Scientist: The target is bacterial dihydrofolate reductase, with this sequence: MNNKREKKIVAIWAEDDRHLIGVKGSLPWHLPKELNHFKEMTMGQALLMGRVTFDGMNRRVLPGRDTLILTHDPQFKAEGVSIVHSVPEALSWYRQQDKSLFIVGGASIYKAFESYYDKIIKTSVHGQFEGDTYFPLRDFSSFQEISQAFFEKDENNSHDFTVTVLEKKE

The starting binder is: MEIILNWDQIMELLLFVTDIDEAYKKFAEKQKKNPDKGLTSEEILKIAKEAYGEDSEDYKFYLDYFEKLQ

Predicted structure:
């Protein structure tokens, strides 16, 4: 097994008991511990998102992370981001730099990269929320669980959640 | 012009700050007292100033956010 500290393509998301990840372009919950987890995992790295997700963030970039937008619109332009128009183009961008690439949504973007993930970082929020957008992938048989961490609810976090890290086997 | 954000919008802005916990705590206390009503831009800036200080990068994020919304 050849395992070096090197960049990875990572799917990172949070979902509820029914795989819900969003409602009308927003998160169904507000959990500062989970938000801190996302920040810690992604700080210093690169994020890839679709245009809809970027628009939902008012086209603002997250501090300390490079932002890559995947869109089919050849005329799309925005300050402070890199723009790609296909998965092959995104992979070319990824290969030409040293940071890990975190795929952060939306649902169609997670699916477009389904065969390229080296690592999975999944948050399971223990509860059932109402919403309209669900995580699109279910088969992780080619990945091995590396760790789980449980985060207990408290005064500022209304729900327990579990972070599971999986890595590609072969 | 007075901008009003609902609680979902207020909490989503925490994605863009480096110190999430102190501001979240202050906003959550306001939410508990008035769960059906968000906050005005003036109220949000006051809370952010209390949480981060006038000279902080996190407070400056809020100033820039509302300036660009007008």
């Amino acid at each position: 097994m050849n395992n070096k500290r090197e960049k990875k393509i990572v799917a990172i998301w949070a979902e509820d008991d029914r795989h819900l990840i969003g409602v009308k372009g927003s998160l169904p919950w507000h959990l500062p511990k989970e938000l801190n987890h996302f920040k810690e995992m992604t700080m210093g790295q690169a994020l890839l998102m679709g245009r809809v997700t970027f628009d939902g963030m008012n086209r603002r970039v997250l501090p300390g992370r490079d932002t890559l937008i995947l869109t089919h619109d050849p005329q799309f332009k925005a300050e402070g981001v890199s723009i790609v128009h296909s998965v092959p183009e995104a992979l070319s961008w990824y290969r030409q730099q040293d940071k890990s690439l975190f795929i952060v949504g939306g649902a169609s973007i997670y699916k477009a990269f389904e065969s390229y993930y080296d690592k999975i970082i999944k948050t399971s929020v223990h509860g059932q929320f109402e919403g309209d957008t669900y995580f699109p992938l279910r088969d992780f048989s080619s990945f091995q669980e590396i760790s789980q961490a449980f985060f207990e609810k408290d005064e500022n976090n209304s729900h327990d959640f579990t972070v599971t890290v999986l890595e590609k086997k072969e | 012009m007075e901008i009003i954000l609902n609680w979902d919008q207020i909490m989503e802005l925490l994605l863009f700050v480096t110190d999430i916990d102190e501001a979240y705590k202050k906003f959550a206390e306001k939410q508990k007292k008035n769960p059906d009503k968000g906050l005005t831009s003036e109220e949000i800036l006051k809370i952010a100033k209390e949480a981060y200080g006038e000279d902080s990068e996190d407070y400056k994020f809020y100033l820039d956010y509302f300036e660009k919304l007008q």

Colleague: Everything said here about structures and binding comes from computational prediction, not measurement.

Scientist: Does a binder variant with D21→E retain, exceed or fall short of the starting binding?

Colleague: It is predicted to retain it. D21, in helix 2, hydrogen-bonds to target N36, while the longer glutamate finds no steady partner. That bond seems dispensable, and the starting design remains the parent sequence.

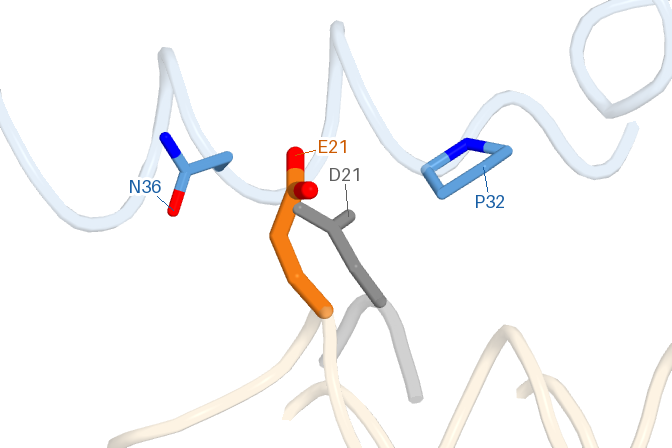
Binder swap D21→E near target P32 and N36, with the old side chain gray, the new one orange and target residues blue. Only one of the repeated predictions is pictured each time, with dashes for its possible hydrogen bonds; some don't hold up in repeat predictions, and the text doesn't count them.

Scientist: Do L14→T, F16→E and D19→E give better affinity than the parent sequence?

Colleague: No, predicted affinity is far poorer, and the variant cannot be placed reliably. In the parent sequence, helix 1's F16 lies against target M57, R60, V61 and L62, while binder L14 and D19 only graze target L35 and K39, respectively. Putting a charge on that largely greasy patch is a plausible cause, though the swaps are not separated.

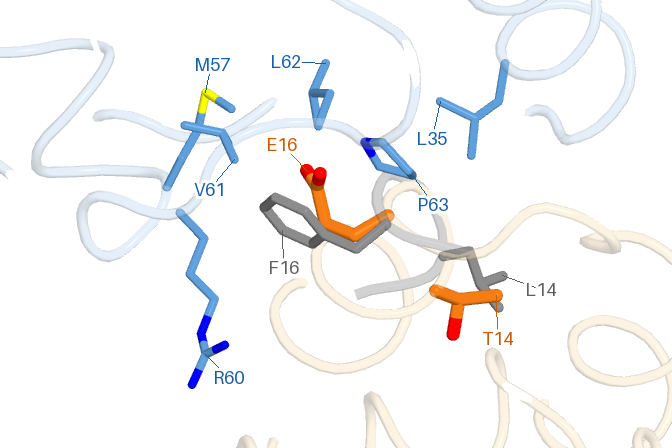
F16→E and L14→T, overlaid on the parent sequence's pose, near target L35, M57 and R60 through P63.

Scientist: Should I expect D8→N, M11→Y and T18→D to boost binding?

Colleague: Yes, a large boost is predicted, and this becomes the parent sequence. In the loop after helix 1, D18 keeps threonine's backbone hydrogen bond to target K39 and adds a salt bridge with it. N8 keeps the hydrogen bond to target H30 and now also rests against it, while Y11 touches H30 as methionine does. Binder Y65 gains a hydrogen bond to target N58. The charge pairing probably helps, but the credit belongs to the set.

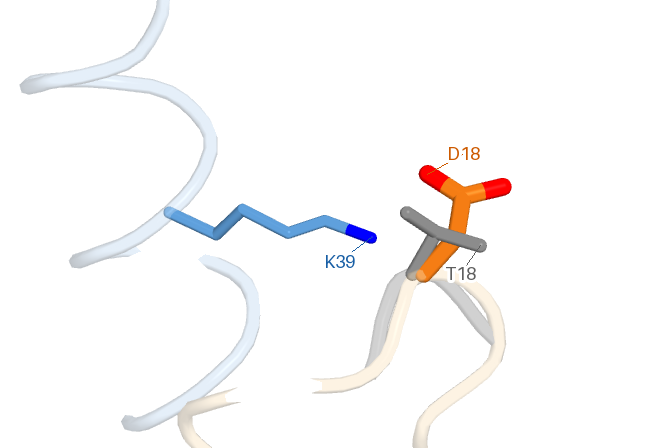
T18→D beside target K39.

Scientist: Are E12→Q, Y24→H and Y65→I likely to hurt the interaction?

Colleague: Yes, badly, by prediction. Q12 keeps a hydrogen bond to target S26 and adds one to the G56 backbone. But H24 loses tyrosine's bond to the backbone of target N156, and I65 loses target N58, touching only R60. The tyrosines' reach and hydroxyl groups may be what is missed.

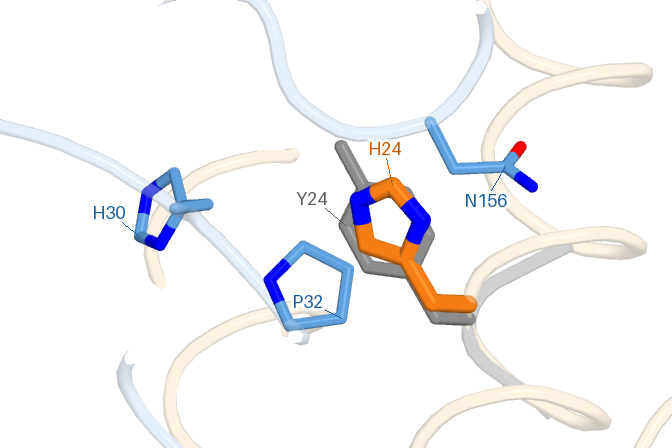
Y24→H among target H30, P32 and N156.

Scientist: Do Y11→R, E12→K and I20→L improve binding, or are they a liability?

Colleague: They are a large predicted liability, leaving no trustworthy binding arrangement. In the parent sequence, Y11 meets target H30, E12 bonds to S26, and I20 nestles among P32, L35 and N36. Adjacent positive charges on helix 1, or leucine's different branching, could spoil that fit.

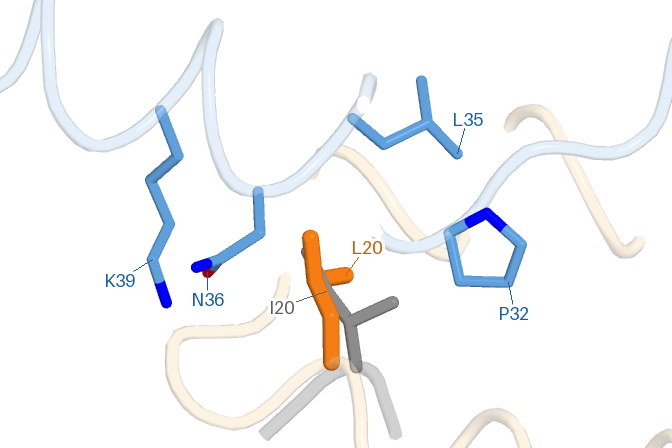
I20→L near target P32, L35, N36 and K39.

Scientist: In what direction, if any, does D21→E move binding in the current parent sequence?

Colleague: Upward, in the prediction, so it is carried forward. E21 trades the hydrogen bond to target N36 for contact with P32. Binder Y11 now reaches target L31 and P32 and hydrogen-bonds to the L31 backbone, although binder N8 lies less closely against H30 and Y24 loses its bond to N156. This swap is neutral in the starting design, so its value may depend on having tyrosine at 11.

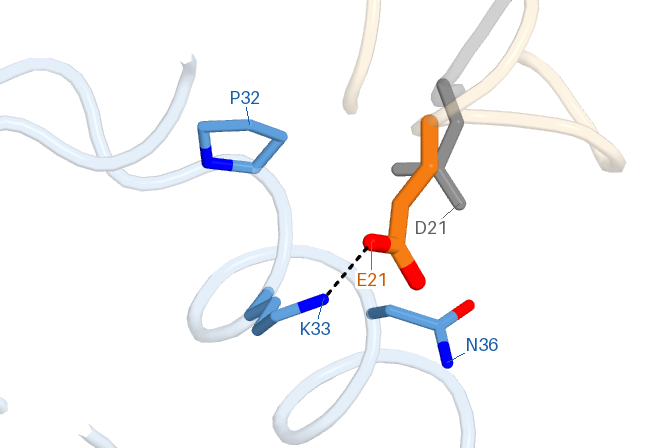
D21→E near target P32, K33 and N36.

Scientist: Does a variant with N8→T, I20→M and Y24→H retain, exceed or fall short of the parent sequence's binding?

Colleague: It is predicted to fall far short, with no dependable placement. In the parent sequence, N8 and Y24 both hydrogen-bond to target H30, and I20 sits against P32, L35 and N36. Shorter side chains may not reach H30, and flexible methionine may fit less snugly than isoleucine.

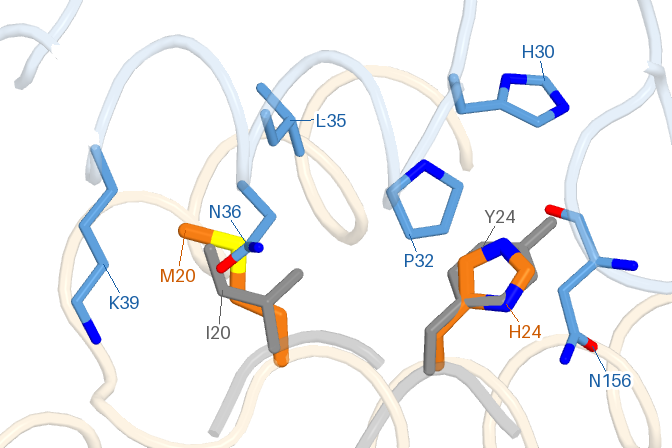
I20→M and Y24→H near target H30, P32, L35, N36, K39 and N156.

Scientist: Do N8→F, Y11→S and E12→L give better affinity?

Colleague: No, the computed affinity is much poorer. F8 exchanges a hydrogen bond for nonpolar contact with target L27, P28 and H30. Serine only brushes H30 and L35, where tyrosine spans L27, H30, L31, P32 and L35, and L12 loses glutamate's bond to the L27 backbone. Binder L15 also loses target F38, and F16 loses M57 and V61, suggesting that helix 1 sits less well overall.

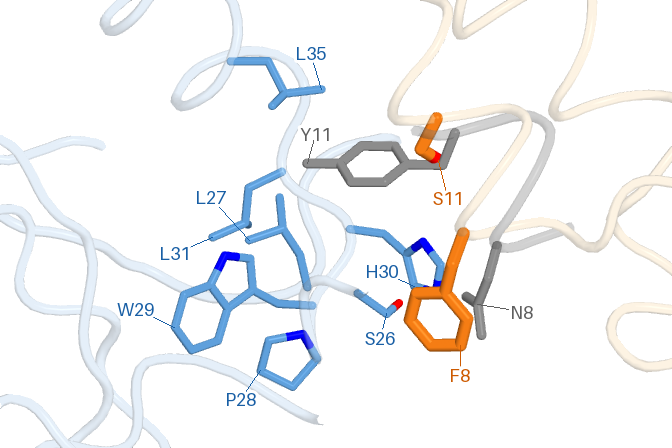
Y11→S and N8→F beside target S26 through L31, and L35.

Scientist: Should I expect a boost from A28→G, F61→R and Y65→R?

Colleague: No, expect a steep decline, with the modelled placement uncertain. In the parent sequence, helix 4's Y65 leans on target R60, F61 grazes it, and A28 just reaches target N156. The new arginines probably repel R60, and glycine may loosen helix 2.

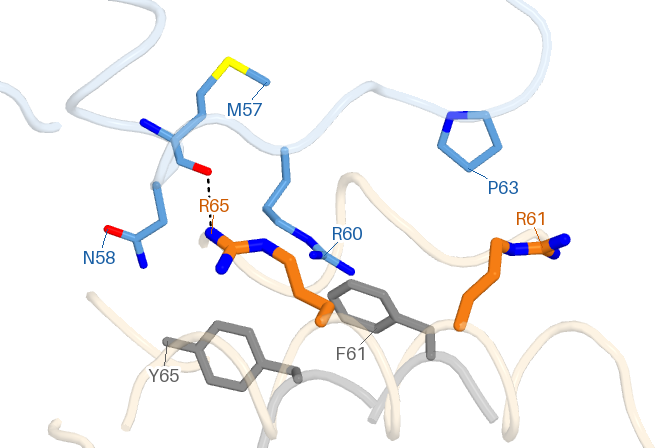
Y65→R and F61→R near target M57, N58, R60 and P63.

Scientist: Is K68→E likely to hurt the interaction?

Colleague: No, the predicted interaction stays about the same, and the swap is not kept. In helix 4, it turns a like-charge encounter with target R60 into a salt bridge. That may add little because binder D64 already pairs with R60, or because water screens the charges.

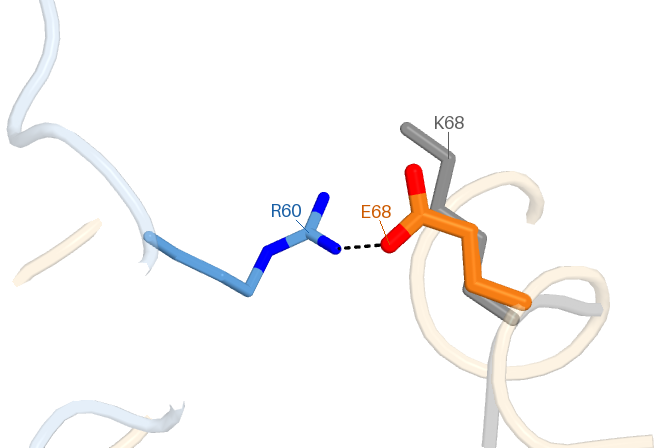
K68→E beside target R60.

Scientist: Are L14→F, V17→F and E21→I an improvement or a liability?

Colleague: A severe liability, by prediction, with no credible docking. Binder L14 and V17 only skim target L35 and K39, respectively, while E21 rests on P32. Bulky rings may crowd the end of helix 1 or disturb the fold, but the contacts do not settle the cause.

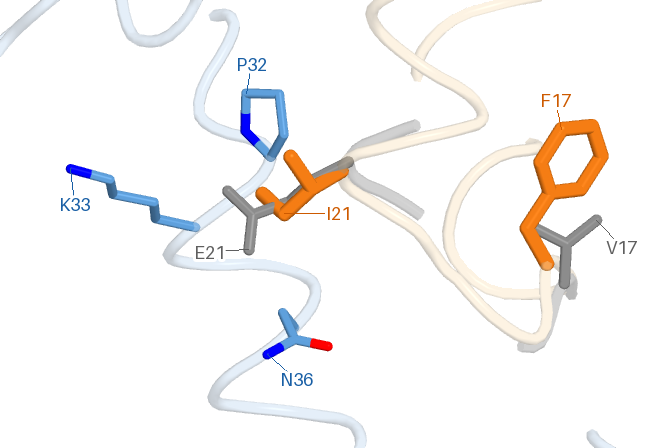
E21→I and V17→F near target P32, K33 and N36.

Scientist: Which way, if any, do Y11→E, L15→F and Y24→L move binding?

Colleague: Sharply downward, in the model, and the variant finds no clear seat. The parent sequence's tyrosines both lie against target H30 and P32 and make hydrogen bonds, while L15 meets L35 and F38. Losing both rings probably strips that surface, and phenylalanine may be too large at 15.

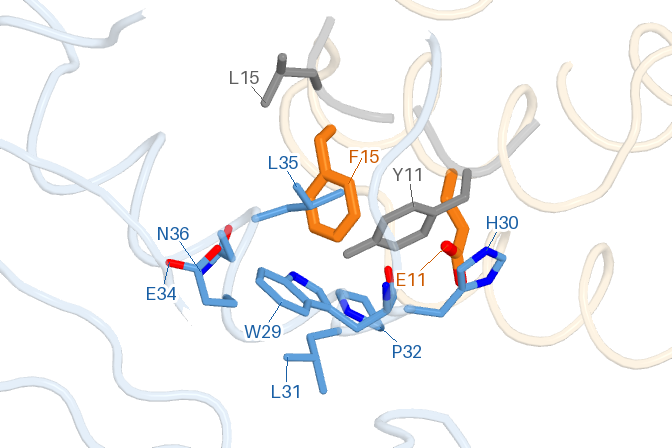
Y11→E and L15→F, overlaid on the parent sequence's pose, near target W29 through P32 and E34 through N36.

Scientist: With Y11→S, I20→N and D64→Q, is binding retained, exceeded or reduced?

Colleague: It is predicted to be greatly reduced, and the arrangement is unreliable. Small polar groups replace Y11 and I20, which both cover target P32 and L35, and neutral glutamine cannot form D64's salt bridge with target R60. Any of these could contribute.

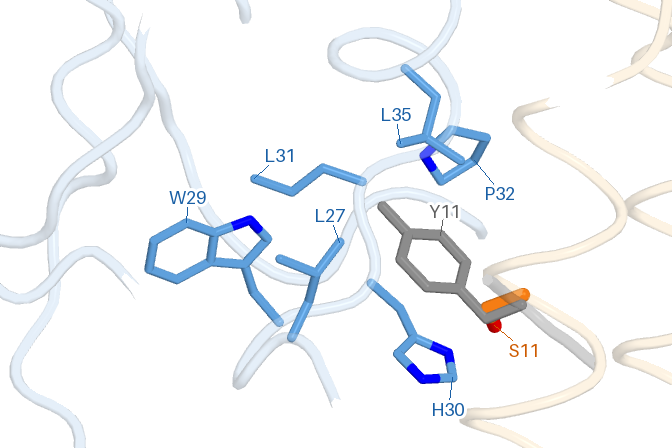
Y11→S, overlaid on the parent sequence's pose, near target L27, W29 through P32, and L35.

Scientist: Do Y11→L, L15→M and E21→K give better affinity?

Colleague: No, expected affinity is far poorer, with no convincing fit. Leucine lacks the hydroxyl that tyrosine can offer the target's L31 backbone, and methionine alters the shape facing L35 and F38. Lysine replaces the glutamate on target P32, so repulsion from neighboring K33 is also possible.

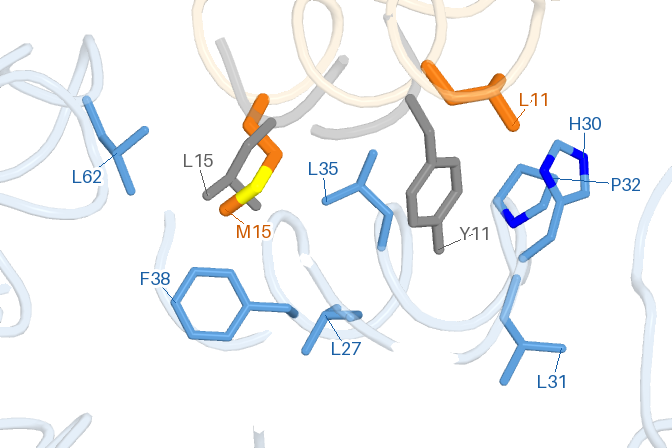
Y11→L and L15→M near target L27, H30, L31, P32, L35, F38 and L62.

Scientist: Should I expect W7→L, E12→I and A51→I to boost binding?

Colleague: Yes, a boost is predicted, making this the parent sequence. L7 still touches target H30, without tryptophan's hydrogen bond. I12 gives up target S26 and L27 and merely brushes G56, and position 51, in helix 3, has no steady target contact either way. Binder K25 gains contact with target N156, while D18 loses its backbone bond to K39. These contacts do not readily explain the gain.

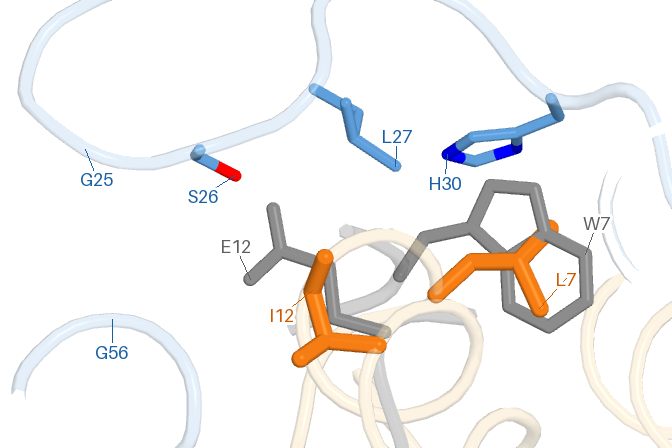
E12→I and W7→L near target G25, S26, L27, H30 and G56.

Scientist: Is I10→V likely to hurt the interaction?

Colleague: No, predicted binding is about unchanged, and I10 stays. Neither side chain at this helix 1 position steadily touches the target, so trimming a methyl group plausibly matters little.

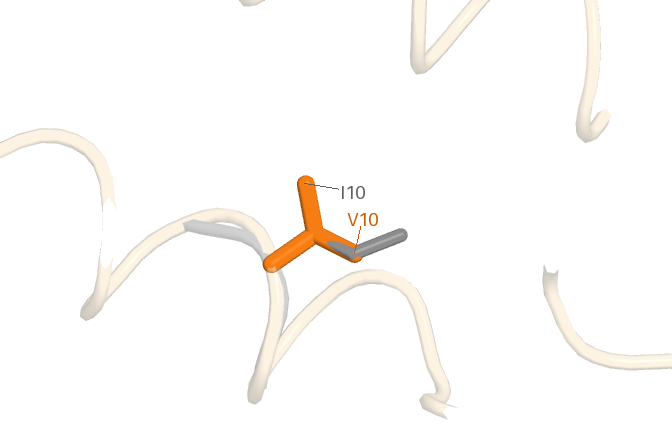
I10→V, with no target residue close enough to be drawn.

Scientist: Which design is best overall?

Colleague: The one carrying W7→L, D8→N, M11→Y, E12→I, T18→D, D21→E and A51→I. It has a confidently modelled interface and far better predicted binding than the start.

Its sequence is: MEIILNLNQIYILLLFVDDIEEAYKKFAEKQKKNPDKGLTSEEILKIAKEIYGEDSEDYKFYLDYFEKLQ

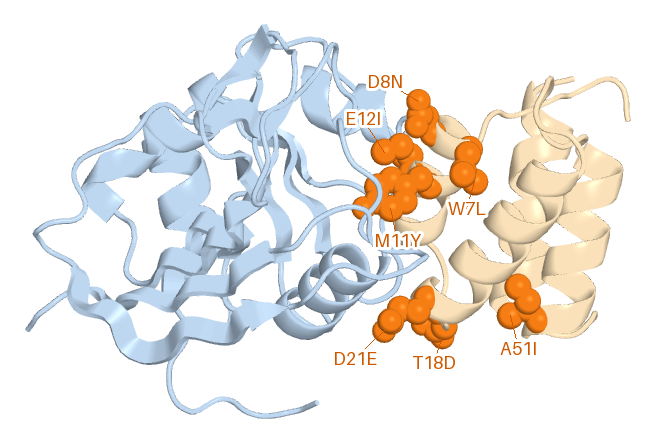
The final complex, with the target pale blue, the binder pale orange and side chains that differ from the start as orange spheres.

Scientist: What does this target want from a binder?

Colleague: The predictions favor tyrosines at binder positions 11 and 24 around target H30 and P32, with Y11 bonding to the L31 backbone and N8 to H30. They favor nonpolar side chains at the center: L15 against target L35 and F38, F16 against M57, V61 and L62, and I20 against P32 and L35. Around that, they favor E21 on target P32, Y65 beside N58 and R60, and acids at 18 and 64 pairing with K39 and R60. Hydrogen bonds from binder positions 7 and 12 appear optional, and another acid at 68 adds no clear benefit.

They argue against shrinking the tyrosines, putting polar groups at 16 or 20, adding bulk at 14, 15 or 17, and placing arginines near target R60. Those warnings all come from combined swaps, so the blame for any single position remains an inference.